The target is a THAP4-like heme-binding beta-barrel domain-containing protein from the Telluria group: MFSLDDFAQLQFLEGRWKGVAPYGKEFFEEYTRPEPAVFQSHRFPDSAFTGHTDGATISLKDGEVISQWGEYTWKASSIGADSAAFEPVNAPSQFVWRRVDDATLEARQHWTADGKAQEFTLQLTKLN

The starting design is a three-helix minibinder of 63 residues: GEELSEEEMMEIIEEGMPMLSTKYRRRVERELREAARLGRRARRRALRRIYRRVMRMLNAMFQ

The two are predicted to dock like this:
Amino acid sequence: MFSLDDFAQLQFLEGRWKGVAPYGKEFFEEYTRPEPAVFQSHRFPDSAFTGHTDGATISLKDGEVISQWGEYTWKASSIGADSAAFEPVNAPSQFVWRRVDDATLEARQHWTADGKAQEFTLQLTKLN
Amino acid sequence: GEELSEEEMMEIIEEGMPMLSTKYRRRVERELREAARLGRRARRRALRRIYRRVMRMLNAMFQ
């Protein structure tokens, strides 16, 4: 399904990012690649990038790519050099990352509330 | 932010509720009703637990 070369395309996520949550708060997120088959995110409350409490582990195993954030899991449905889509396995939303340029990432989420389809697009700006 | 009152935690939960899926919103609503029947100390602890889970859910949802 996905090869290690396919998985490595997620490298567009690497770095430190600033975003604004839909409820108006800034957040800071760092993606790293601690192993060839693992990307790791950590979410931070400010730009000091210390004291994270949250984050996802994205891993490749047996041709499948799984993202896990606490109890929530997603499975990748597509991975490219400038985009990736994740479908919920046990999670509150579907999301797609899209690299707009070297310093700008969009994360579009889809979910259902009150029987209606909802969506929101985060814009993440790369720091240094 | 380090120590939120019950009112502050409820406000944040209520602000986040429209973002949740119907399934997860119903779960949070049920838990809030159950917490409301507890004595003050137990209610405060229950609200902190619900608050932390809602915030984790929102953070995961909007990654």

The site combines barrel strands, carrying R43, D54, W69, Y72, F95 and W111, with loops that include P22, Y23, P92 and D114. The binder meets it through its third helix and tail, and through the turn between its first two helices. All structures and outcomes here are computed, and binding has not been measured. Each candidate is compared with the reference, the best design so far.

The first candidate changes Y to L at position 24, in helix 2, where tyrosine rests against target P92. Predicted affinity is about the same, and the starting design remains the reference. Leucine makes no lasting contact, so the tyrosine probably contributes little in this setting.

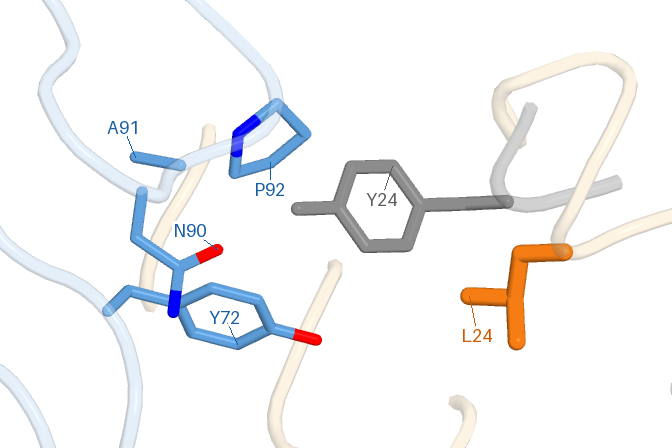
Y to L at position 24 near target Y72 and P92, with the old side chain gray, the new one orange and target residues blue. Each close-up shows one of several predicted models, with close polar atoms joined by dashes; a bond that most other predictions lack is treated as absent in the text.

In helix 3, alanine lies against target W69 and Y72, and the next mutation is A to N at position 60. Predicted affinity falls sharply, and the binder cannot be placed reliably. A larger, polar amide may be hard to bury against these rings.

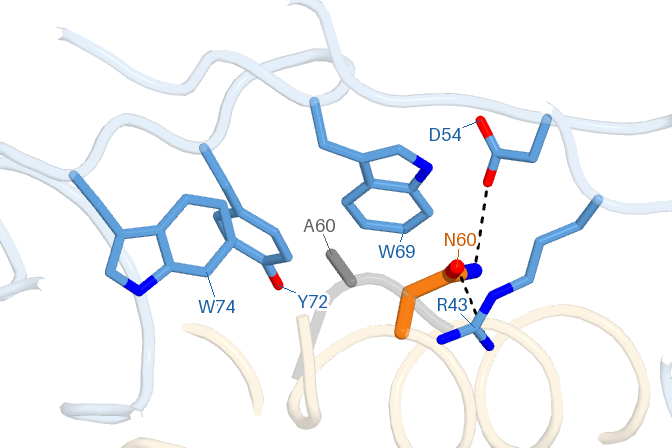
A to N at position 60, with target W69, Y72 and W74.

F to Y at position 62 alters a tail residue that touches target P22, Q109 and W111 and hydrogen-bonds to R43 through its backbone. This is predicted to destabilize the complex severely, leaving no dependable binding geometry. The added hydroxyl may lack room or a polar partner.

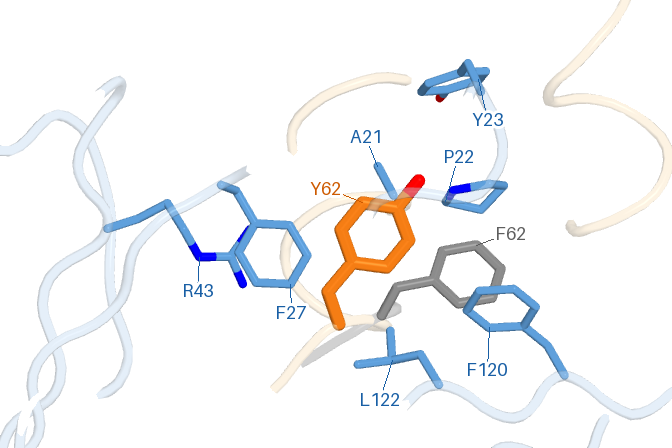
F to Y at position 62, with target P22, F27, F120 and L122.

Two mutations come together: G to R at position 16, in helix 1, and N to D at position 59, in helix 3. The glycine has no steady partner, while the asparagine contacts target R43 and W69 and hydrogen-bonds to D54. Predicted affinity increases, and both enter the reference. The new arginine lies against target Y23, and the aspartate trades the D54 bond for a salt bridge with R43. Either could explain the gain.

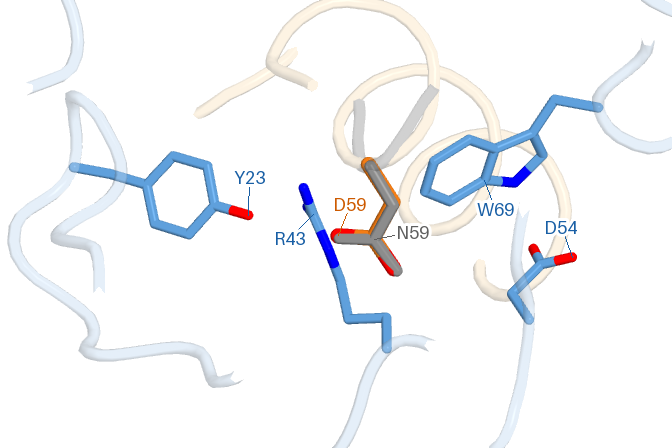
N to D at position 59, with target R43, D54 and W69.

With A to P at position 60, the alanine facing target W69 and Y72 is replaced again. The predicted effect is strongly negative, and no reliable placement emerges. Proline lacks a backbone NH and probably distorts the end of helix 3.

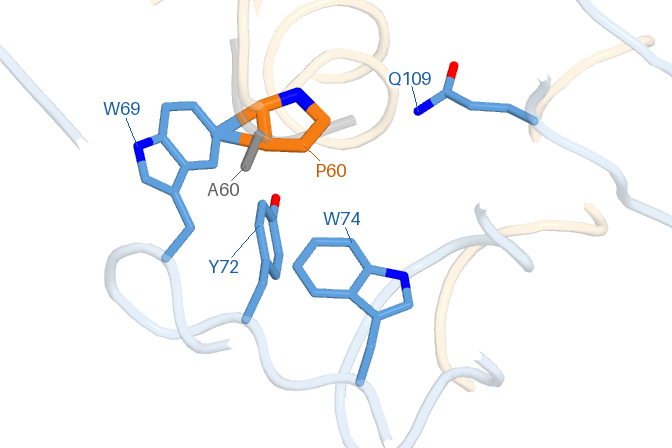
A to P at position 60, with target W69, Y72 and W74.

Next come R to E at position 25 and Q to N at position 63. The arginine pairs with target D114; the terminal glutamine touches W69 and F95, its backbone now bonded to Q109. Predicted affinity is far lower, and the binder's position becomes uncertain. Charge repulsion at D114 and a shortened terminal side chain are both plausible causes.

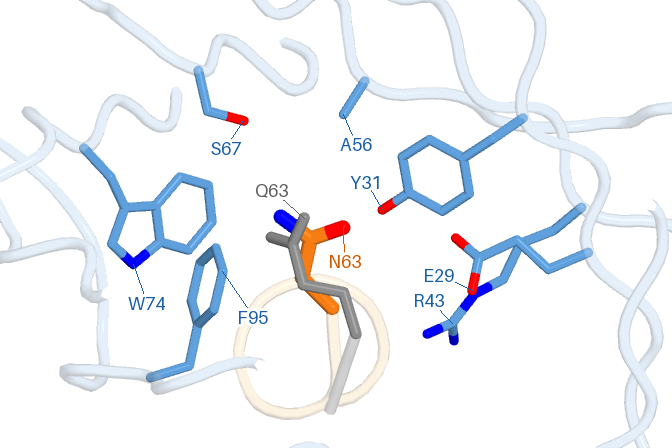
Q to N at position 63, with target Y31, R43, W74 and F95.

R to I at position 25 replaces the partner of target D114, alongside A to M at position 60, against W69 and Y72. The pair is predicted to destabilize the complex. Isoleucine touches target A113 but gives up the salt bridge. Methionine keeps both aromatic contacts, so a larger nonpolar residue can fit, though binder D59 loses its packing against target R43. Lost charge pairing or crowding could be responsible.

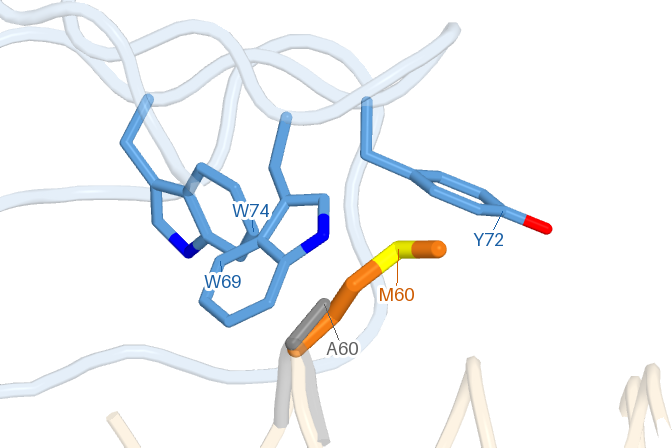
A to M at position 60, with target W69, Y72 and W74.

One candidate combines R to D at position 16, Y to G at position 24 and L to F at position 58. The arginine and leucine both touch target Y23. In this reference, the tyrosine contacts target Y72, A91 and P92 and hydrogen-bonds to N90 and the A91 backbone. Predicted affinity decreases. Phenylalanine reaches target P22 as well as Y23, but aspartate only grazes Y23 and glycine has no steady contact. These losses, perhaps with a floppier helix 2, may outweigh the added ring.

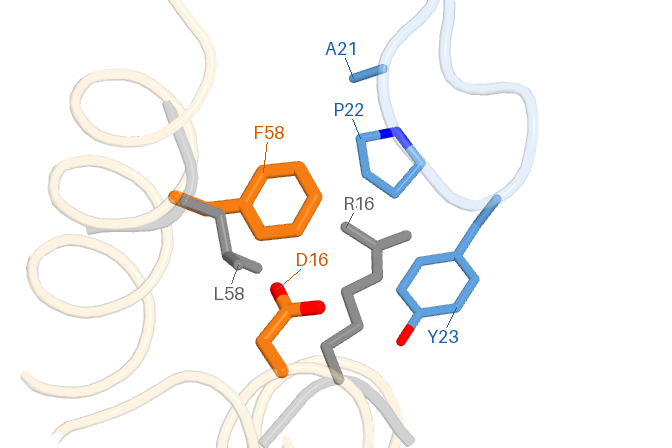
L to F at position 58 and R to D at position 16, with target P22 and Y23.

Another brings R to K at position 27, M to V at position 57 and F to M at position 62. The old residues respectively pair with target E71, touch Y72, and sit among P22, Q109, W111 and F120. The predicted effect is negative. Valine adds target P92, but lysine loses the salt bridge and M62 shifts from Q109 and W111 toward target A21 and F27. Binder D59 also loses its salt bridge with target R43, so the cost may be spread over several positions.

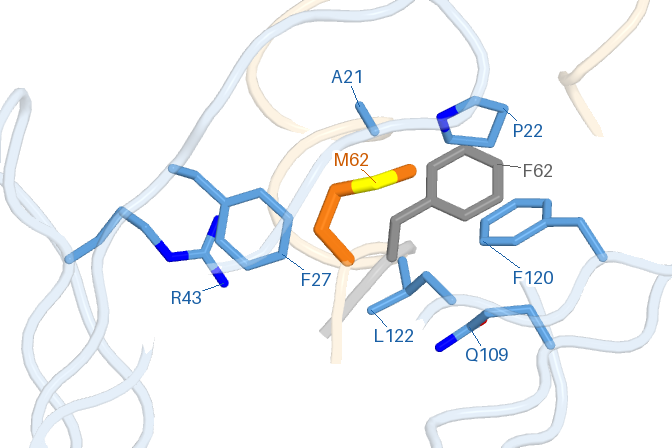
F to M at position 62, with target P22, F27, Q109 and F120.

M to L at position 61 changes a helix 3 residue that touches target P92 and W111, with a backbone hydrogen bond to S93. Predicted affinity is lower. Leucine still touches all three but lacks that bond, and neighboring binder F62 loses target Q109 while gaining L122. A branched side chain may fit less comfortably than flexible methionine.

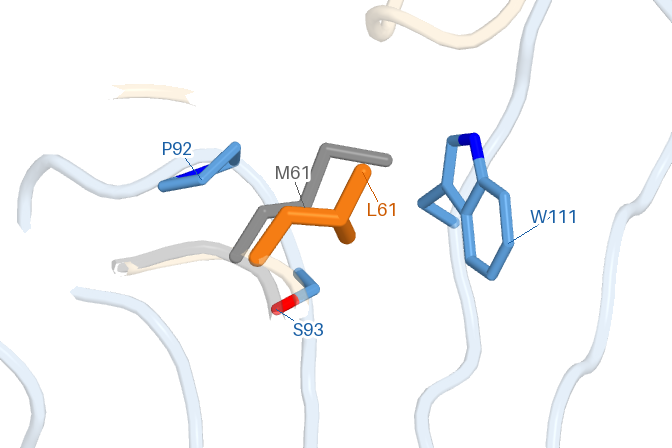
M to L at position 61, with target P92, S93 and W111.

The terminal glutamine, against target W69 and F95, is changed alone in Q to M at position 63. Predicted affinity drops steeply, and the model finds no trustworthy arrangement. Methionine is similar in size, which suggests that the amide matters, although the glutamine's backbone bond and packing do not explain why.

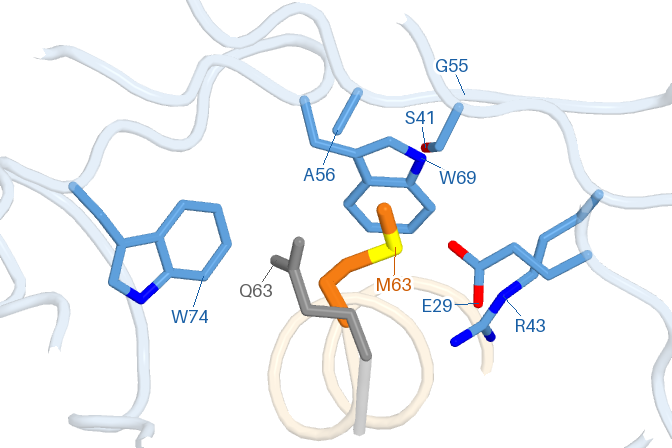
Q to M at position 63, with target E29, R43, W69 and W74.

R to K at position 37, which has no steady target contact, accompanies M to I at position 57, beside target Y72, and D to N at position 59, paired with target R43. Predicted affinity is essentially unchanged, and the reference stays. Lysine also has no partner, isoleucine touches target P92 instead of Y72, and asparagine regains its bond to D54. The R43 salt bridge therefore looks replaceable, unless the other mutations compensate.

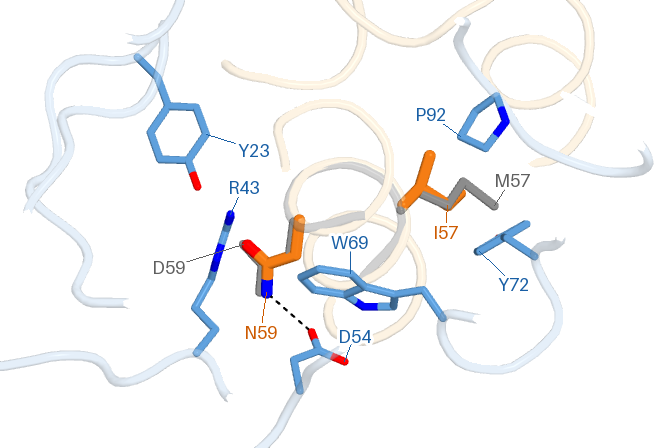
D to N at position 59 and M to I at position 57, with target R43, D54, Y72 and P92.

T to I at position 22 affects a residue hydrogen-bonded to the backbone of target T112 and D114. It comes with F to S at position 62 and Q to K at position 63, whose original side chains touch target W111, F120, W69 and F95, among others. Together they are predicted to destabilize the complex greatly, and the binding mode is unresolved. Losing the hydroxyl, the ring or the amide could each contribute.

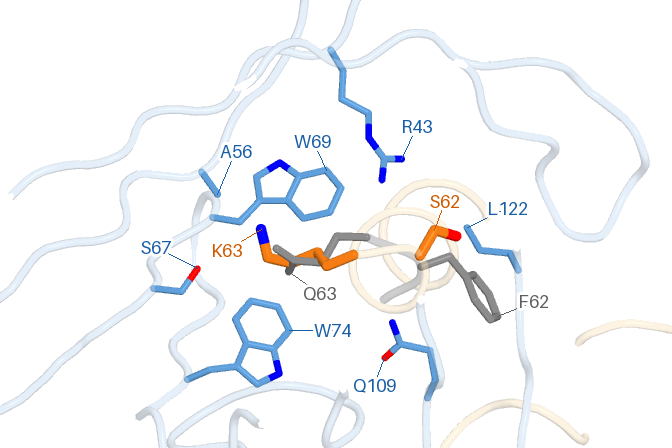
Q to K at position 63 and F to S at position 62, with target R43, W69, Q109 and L122.

Y to Q at position 24 replaces the ring lying along target Y72 and N90 through P92. The mutation is predicted to stabilize the complex and joins the reference. Glutamine keeps the P92 contact and hydrogen-bonds to Y72. Elsewhere, binder F62 gains target L122, while M61 loses its bond to target S93. Leucine offered no such polar link, so a flexible hydrogen-bonding group may suit this spot.

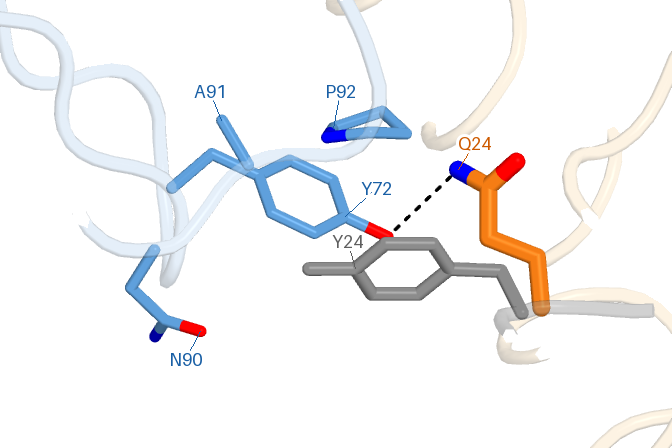
Y to Q at position 24, with target Y72, N90, A91 and P92.

A further candidate carries P to Y at position 18, R to E at position 56 and Q to K at position 63. The proline just brushes target A113, the arginine pairs with D54, and the glutamine touches W69 and F95. Predicted affinity is much lower, with no credible placement. Glutamate could repel target D54, and lysine could be unwelcome near R43, but neither is tested alone.

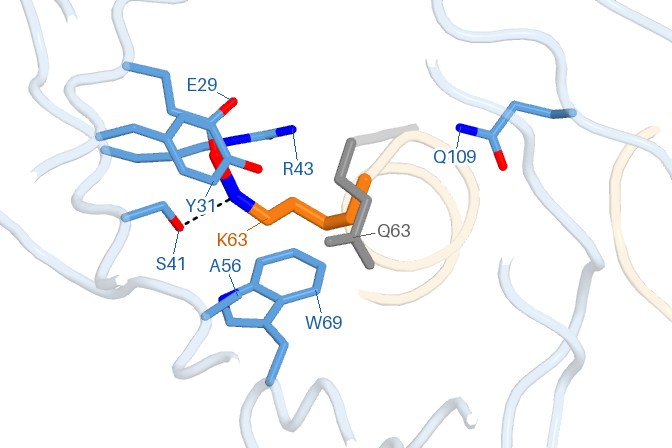
Q to K at position 63, with target E29, R43, W69 and Q109.

M to I at position 19, S to A at position 21 and E for M at position 55 arrive together. M19 touches target P22 and Y23, with a backbone bond to W111; S21 skims target P92, W111 and T112; M55 has no steady partner in this reference. The predicted effect is positive, and all three are kept. Isoleucine retains target Y23 and the W111 bond, alanine settles against P92, and glutamate forms a salt bridge with target K25. The new charge pair and closer packing may both help.

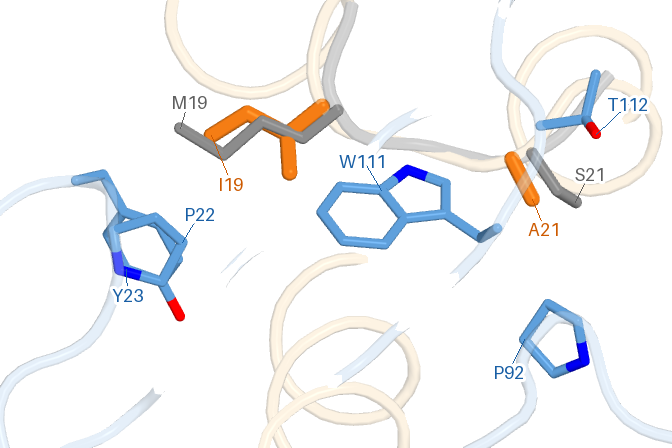
M to I at position 19 and S to A at position 21, with target Y23, P92 and W111.

This is the best design overall, with a confidently modelled interface and far higher predicted affinity than the start: GEELSEEEMMEIIEERMPILATKQRRRVERELREAARLGRRARRRALRRIYRRVERMLDAMFQ

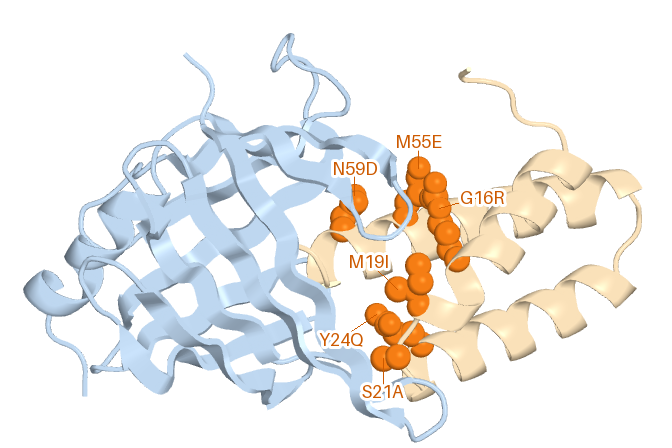
The final complex, with the target pale blue, the binder pale orange and side chains that differ from the start as orange spheres.

Against this target, the predictions favor preserving binder positions 60 to 63: a small nonpolar alanine against target W69 and Y72, methionine against P92 and W111, phenylalanine among P22, W111 and F120, and a terminal glutamine by W69 and F95. Binder position 59, beside target R43, appears to accept aspartate or asparagine. Around this core, they favor glutamine at binder position 24, and the retained T22 bonds to the target backbone.

The remaining preferences rest on combined mutations and are less certain: binder R16, I19 and L58 around target Y23, binder A21 against target P92, and binder R25, R27 and E55 opposite target D114, E71 and K25. The predictions argue most clearly against asparagine or proline at position 60, leucine at 61, tyrosine at 62 and methionine at 63. They also suggest caution with any other replacement of the terminal glutamine, and with acidic residues at binder positions 25 and 56.